Researcher: How does a binder cover a patch of hydrophobic side chains while also satisfying the charged groups around it? That is the problem at this site on a TRAM domain-containing protein, where strands and loops present leucine, valine and methionine alongside arginine and glutamate. The binder is a nanobody, numbered sequentially along its chain rather than by an antibody scheme.

Target sequence: MVGELGRVTGTVGPGLVGEVIVRVRGGAEAFLAYPAEPGERIERGTVVMVTEYQPPRTVYVTSVYA

Starting nanobody: EVQLVESGGGLVQPGGSLRLSCAASGFTGDVLLEYWVRQAPGKGLEWVATIIVSKGTTYYVDSVKGRFTISRDNAKKSLYLQMNSLRAEDTAVYYCARVEPSPSDSDGEGDLFDYRGQGTLVTVSS

Modeller: Every complex here is a computed model, so the structures and binding outcomes are predictions, not measurements. At the start, the nanobody's Leu32 and Leu33 in CDR1 and Ile52 in CDR2 gather around target Val64. Framework Trp47 lies against target Val2 and Gly3. CDR2 also reaches target Glu37, Glu40 and the end of the chain, while CDR3 meets target Leu5, Arg7 and Val47.

Researcher: What does S54A+V99T do in the first round?

Modeller: The modelled interface improves, and the pair becomes the baseline. In CDR2, Ala54 gives up serine's hydrogen bond to the backbone of target Ala66 but rests against both Tyr65 and Ala66. In CDR3, Thr99 keeps valine's contact with target Leu5. Elsewhere, binder Asp114 gains a salt bridge to target Arg23, and binder Leu33 leaves Val64. Neither mutation can take the credit alone.

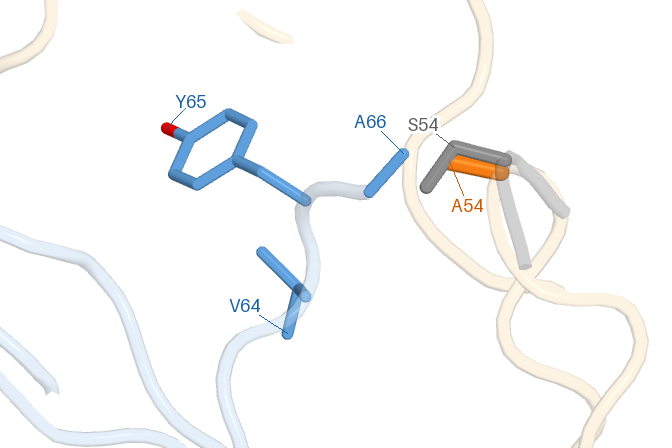
S54A beside target Val64, Tyr65 and Ala66, with the old side chain gray, the new one orange and target residues blue. These views use one predicted model apiece and draw its polar contacts as dashes; the description keeps to bonds found in a majority of the models.

Researcher: And I52F+G110Y on that baseline?

Modeller: The modelled interaction gets weaker. Phe52 extends from target Val64 to Met49 and Thr62, while Tyr110 in CDR3 leans on target Arg7 in place of glycine's backbone hydrogen bond. Binder Lys55 also loses its salt bridge to target Glu40. The extra packing may not repay those polar losses.

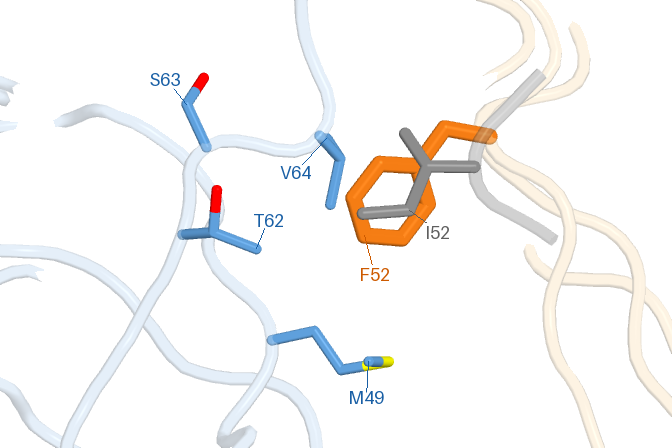
I52F with target Met49, Thr62, Ser63 and Val64.

Researcher: How does K55L+E109D fare?

Modeller: It is expected to reduce affinity sharply. Lys55 in CDR2 pairs with target Glu40 and hydrogen-bonds to Thr62 and the Ser63 backbone. Leucine can do none of that and simply lies against Tyr65 and Ala66. In CDR3, Asp109 loses the backbone hydrogen bond that Glu109 makes to target Arg7, so either mutation could contribute.

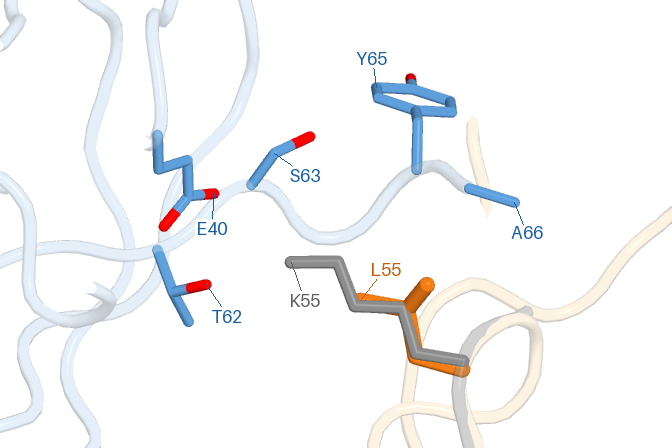
K55L among target Glu40, Thr62, Ser63, Tyr65 and Ala66.

Researcher: What about G110R?

Modeller: Predicted affinity is essentially unchanged, and the baseline stays. Arg110 makes the same backbone hydrogen bond to target Arg7 as glycine. A main-chain contact needs no particular side chain, which may explain the tolerance.

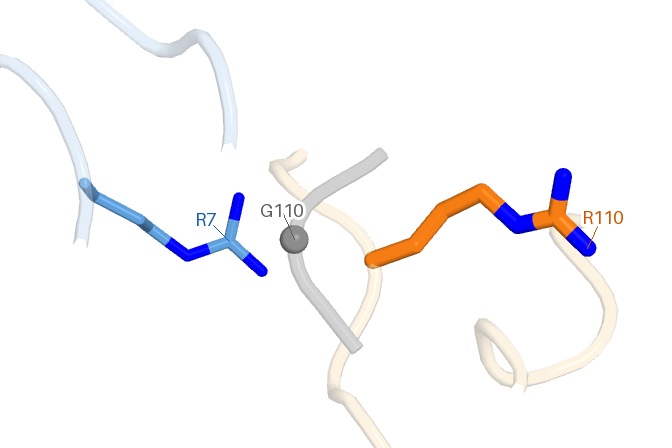
G110R next to target Arg7.

Researcher: What happens with A54W+K55L?

Modeller: The modelled interface deteriorates badly. Trp54 touches the same target residues as alanine, Tyr65 and Ala66. Leu55 again forfeits lysine's salt bridge and hydrogen bonds, and binder Tyr59 loses its hydrogen bond to target Glu37. Losing lysine is a plausible cause, but the tryptophan may have its own cost.

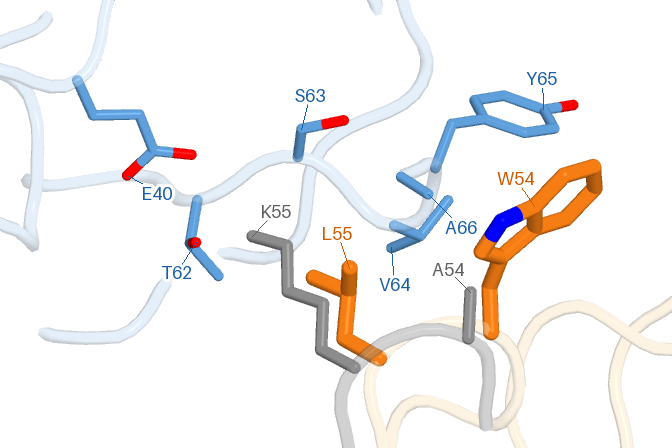
A54W+K55L with target Glu40 and the stretch from Thr62 to Ala66.

Researcher: And K55V by itself?

Modeller: The modelled interaction becomes much weaker. Valine reaches only target Ala66, leaving Glu40, Thr62 and Ser63 without lysine's amino group, and the bond from binder Tyr59 to Glu37 goes too. This isolates position 55 and suggests that a short hydrocarbon is a poor match for those oxygen atoms.

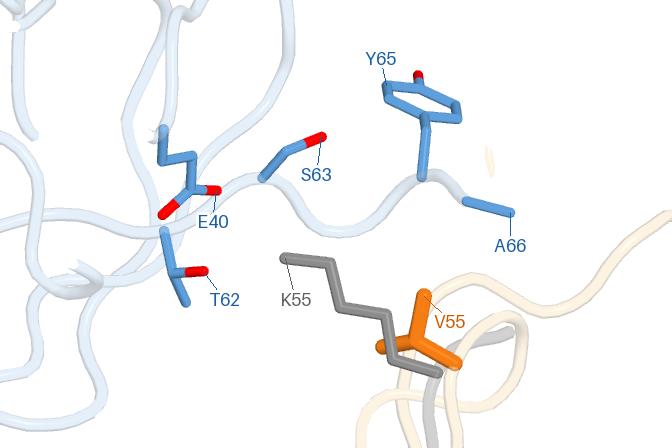
K55V near target Glu40, Thr62, Ser63 and Ala66.

Researcher: What comes of Y59N?

Modeller: A large reduction in affinity is expected. Tyr59 in CDR2 spreads over target Met49, Thr51 and Thr62 and hydrogen-bonds to Glu37. Asparagine trades all this for a hydrogen bond to the Thr51 backbone, which apparently cannot replace the ring's coverage of the strands.

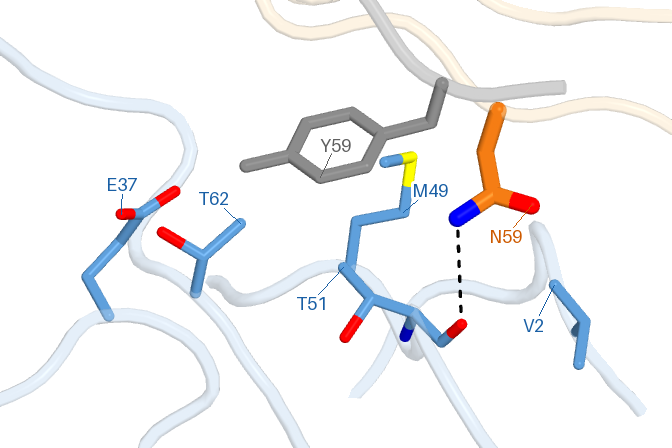
Y59N with target Glu37, Met49, Thr51 and Thr62.

Researcher: How about A54T?

Modeller: The modelled interface deteriorates. Thr54 adds a hydrogen bond to the backbone of target Val64 and stays against Tyr65, but loses Ala66. Its branched side chain may fit the end of the target chain less comfortably than alanine's methyl group.

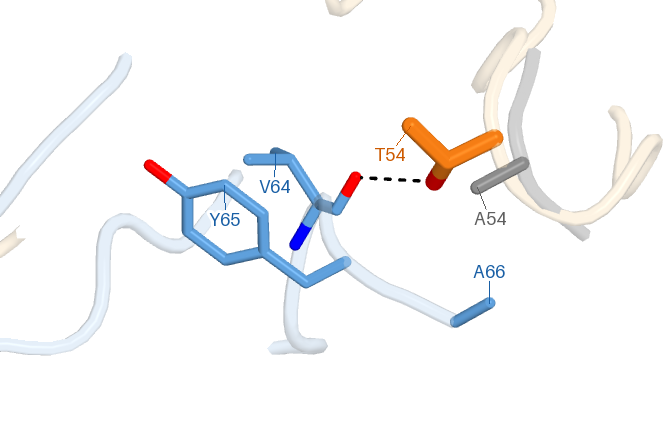
A54T alongside target Val64, Tyr65 and Ala66.

Researcher: What does K55N give?

Modeller: A far weaker modelled interaction. Asn55 finds no lasting contact with the target, while binder Ala54 loses target Tyr65 and binder Tyr59 loses its bond to Glu37. Polarity alone seems insufficient, since asparagine has neither lysine's reach nor its charge.

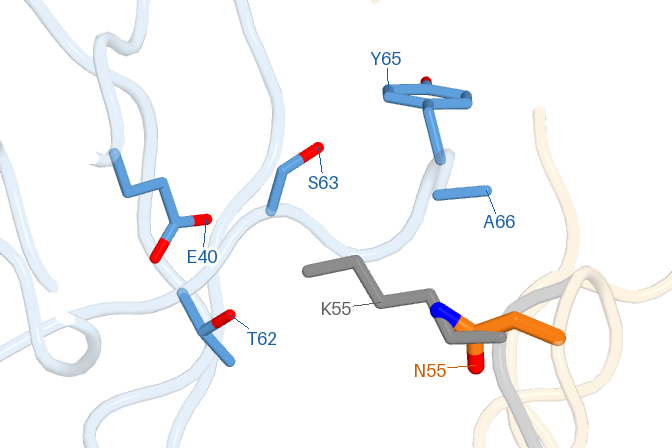
K55N with target Glu40, Thr62, Ser63 and Tyr65.

Researcher: And T50L, in CDR2?

Modeller: That is expected to reduce affinity. Both side chains touch target Met49, but with leucine, binder Trp47 loses target Gly3, and binder Tyr59 loses Glu37 and Thr62. The larger residue probably unsettles its neighbours, despite new packing by binder Ile52 and Leu112.

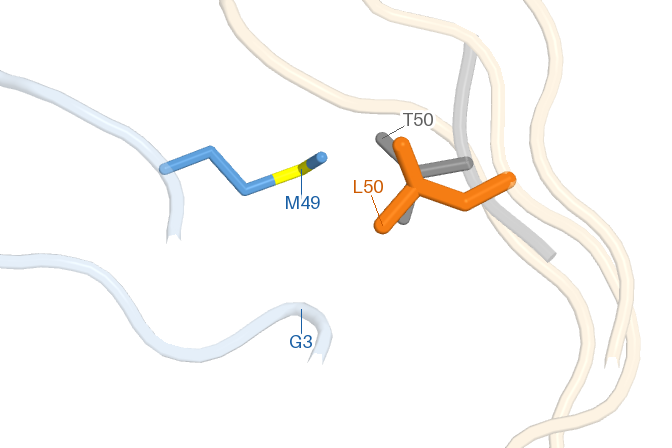
T50L beside target Gly3 and Met49.

Researcher: What is the result of L112M+D114N, in CDR3?

Modeller: The modelled interaction weakens. Met112 preserves leucine's contact with target Val47, but neutral Asn114 loses the salt bridge to target Arg23. Binder Thr99 also comes away from Leu5, and binder Gly110 loses its bond to Arg7. The missing charge is a reasonable suspect, though the round does not separate the mutations.

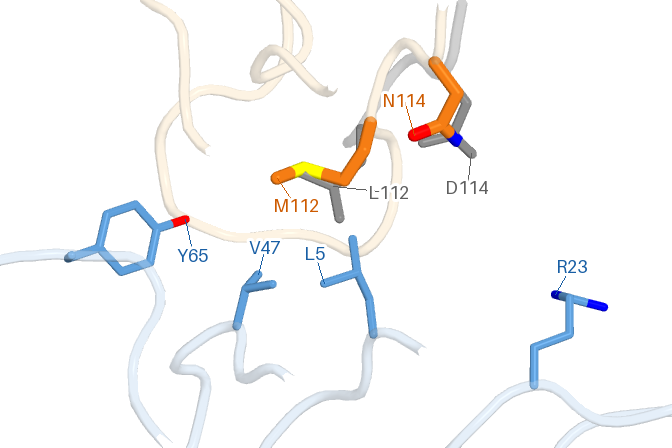
L112M+D114N with target Leu5, Arg23, Val47 and Tyr65.

Researcher: Where does A54L+Y59V land?

Modeller: The modelled interface holds about level, so the baseline is retained. Leu54 keeps alanine's contacts with target Tyr65 and Ala66. Val59 loses target Glu37 and Thr62, keeps Met49 and Thr51, and adds Val2. Binder Leu33 and Ile52 gain packing, while CDR3 loses contacts, including its salt bridge. Gains may offset losses, but neither mutation is shown to be neutral alone.

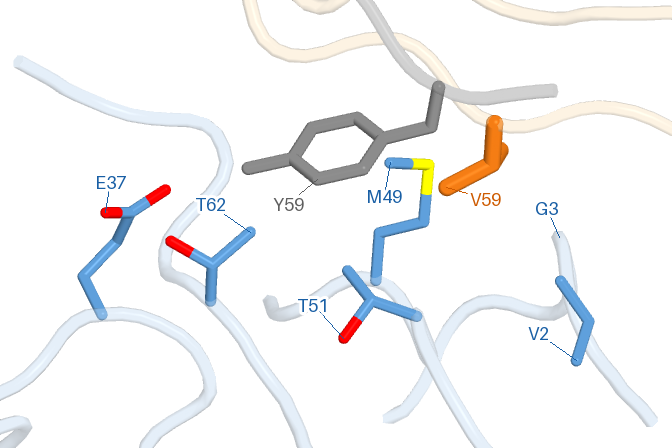
Y59V among target Val2, Glu37, Met49, Thr51 and Thr62.

Researcher: What follows from T99S?

Modeller: Predicted affinity falls. Serine lacks threonine's methyl group and only grazes target Leu5. Binder Leu112 picks up contact with Leu5, but that apparently does not make up for the missing carbon.

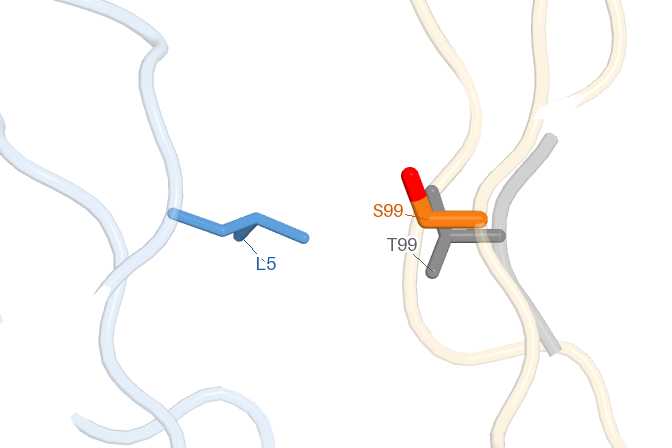
T99S next to target Leu5.

Researcher: And Y59M?

Modeller: The modelled interface deteriorates. Met59 still covers target Met49 and Thr51 but loses Thr62 and the Glu37 hydrogen bond. Binder Leu33 gains packing, while Thr99 and Asp114 lose their target partners. The penalty is smaller than with asparagine, consistent with hydrophobic coverage mattering here.

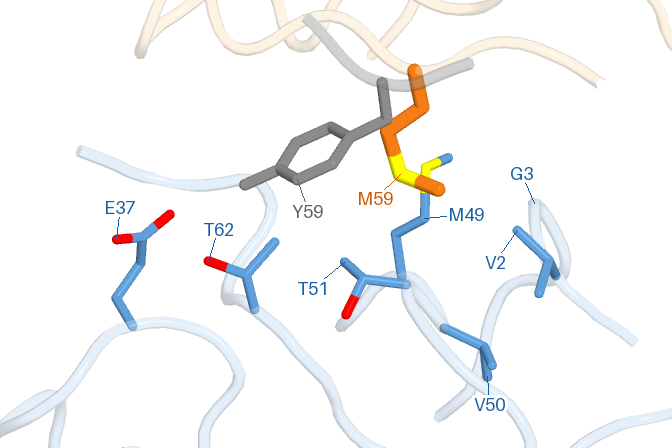
Y59M with target Glu37, Met49, Thr51 and Thr62.

Researcher: How does A54W do alone?

Modeller: The modelled interaction gets much weaker. Trp54 retains target Tyr65 and Ala66 and even adds hydrogen bonds to the Val64 and Tyr65 backbone, although binder Lys55 loses its packing against Tyr65. The contacts do not explain so large a drop; crowding by the bulky ring is one possibility.

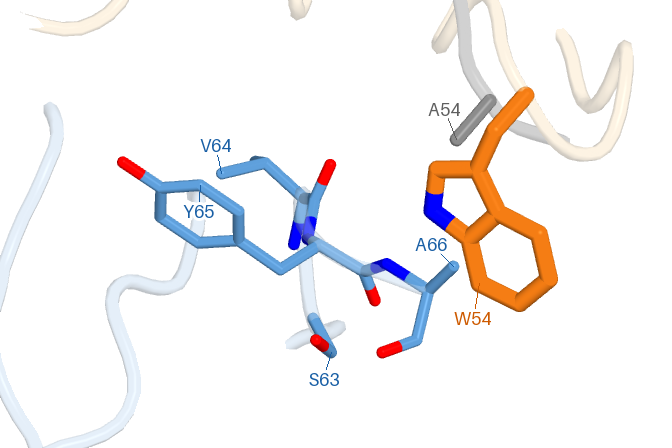
A54W beside target Ser63, Val64, Tyr65 and Ala66.

Researcher: What about T99S+D107T?

Modeller: The pair is expected to reduce affinity. Ser99 again scarcely reaches target Leu5, and binder Gly110 loses its bond to Arg7. Position 107 in CDR3 has no stable target contact with either side chain. Since T99S is unfavorable alone, it may account for the result.

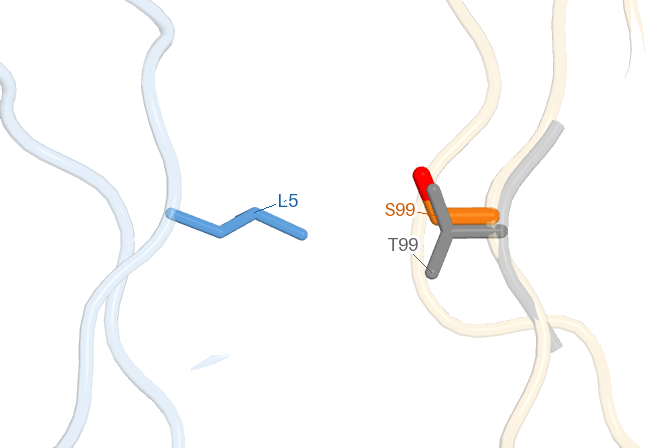
T99S shown with target Leu5.

Researcher: What does K55T do?

Modeller: It weakens the modelled interaction. Thr55 touches only target Ala66, lysine's polar network disappears, and binder Tyr59 again loses Glu37. The loss is milder than with the similarly shaped valine, a difference the contacts leave unexplained.

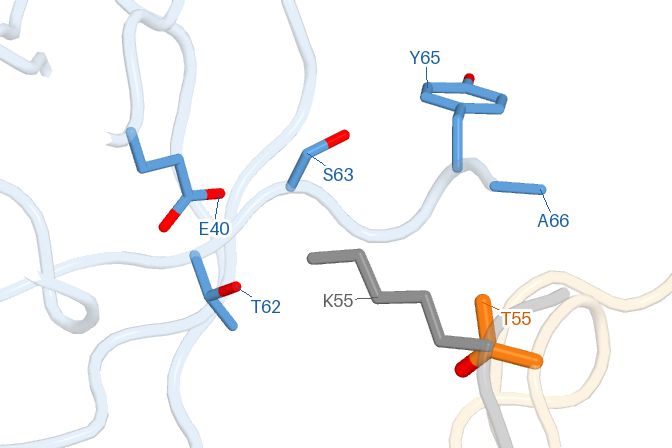
K55T near target Glu40, Thr62, Ser63 and Ala66.

Researcher: And L33V, in CDR1?

Modeller: This is expected to enhance affinity, and it joins the baseline. Leu33 at this stage touches target Leu5, whereas Val33 meets both Leu5 and Val64. Binder Leu112 also gains packing against target Leu5 and Arg23. The shorter side chain may let CDR1 and CDR3 settle together over the hydrophobic patch.

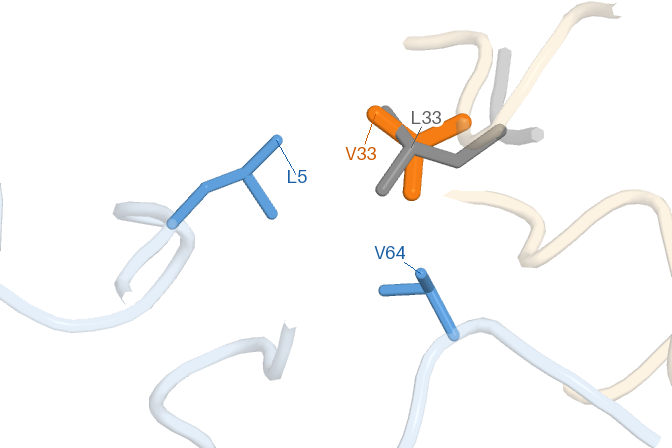
L33V with target Leu5 and Val64.

Researcher: How does G110E compare with that baseline?

Modeller: The modelled interaction is about as strong, and the mutation is not kept. Gly110 now only brushes target Arg7. Glu110 hydrogen-bonds to it through the binder backbone but forms no salt bridge. With arginine also making little difference, charge at this position seems unimportant.

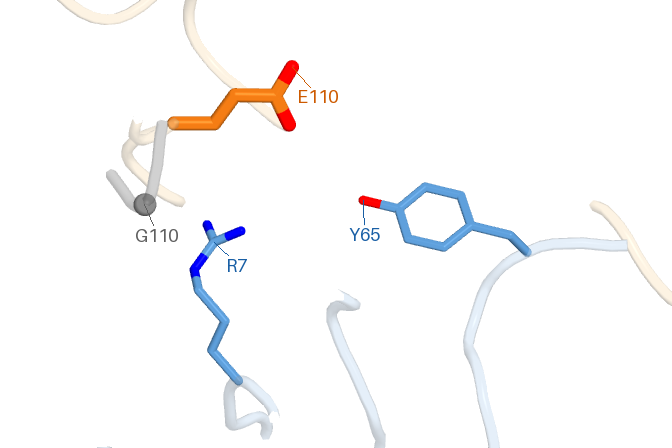
G110E alongside target Arg7 and Tyr65.

Researcher: Which design comes out best overall?

Modeller: The one carrying L33V+S54A+V99T. Its modelled interface is greatly improved over the start and is predicted with confidence.

Final nanobody: EVQLVESGGGLVQPGGSLRLSCAASGFTGDVLVEYWVRQAPGKGLEWVATIIVAKGTTYYVDSVKGRFTISRDNAKKSLYLQMNSLRAEDTAVYYCARTEPSPSDSDGEGDLFDYRGQGTLVTVSS

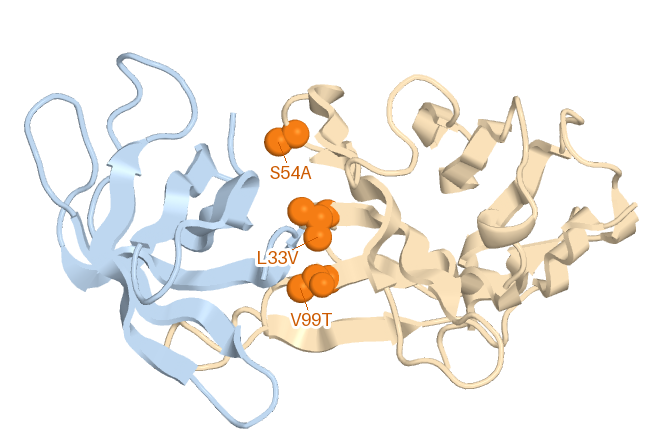
The whole final complex, with the target pale blue, the binder pale orange and the side chains changed by L33V+S54A+V99T as orange spheres.

Researcher: So what does this target want from a binder?

Modeller: The predictions most clearly favor lysine at binder position 55, long and positive enough to link target Glu40, Thr62 and the Ser63 backbone. They also favor hydrophobic coverage of target Met49 and Thr51 from position 59. Tyrosine supplies it, and its Glu37 hydrogen bond appears dispensable, being absent from the final model. Binder Asp114 provides a salt bridge to target Arg23, though its contribution is never isolated.

Around these, the predictions favor modest side chains on the binder: valine at 33 against target Leu5 and Val64, threonine at 50 on Met49, alanine at 54 beside Tyr65 and Ala66, and threonine at 99 on Leu5. Binder Leu32, Trp47, Ile52 and Leu112 complete the hydrophobic surface, and position 110 tolerates either charge. The models argue against replacing Lys55, trimming 99 to serine, or placing leucine at 50, threonine or tryptophan at 54, or asparagine or methionine at 59. At 54 and 59, a new hydrogen bond to the target backbone does not by itself raise predicted affinity.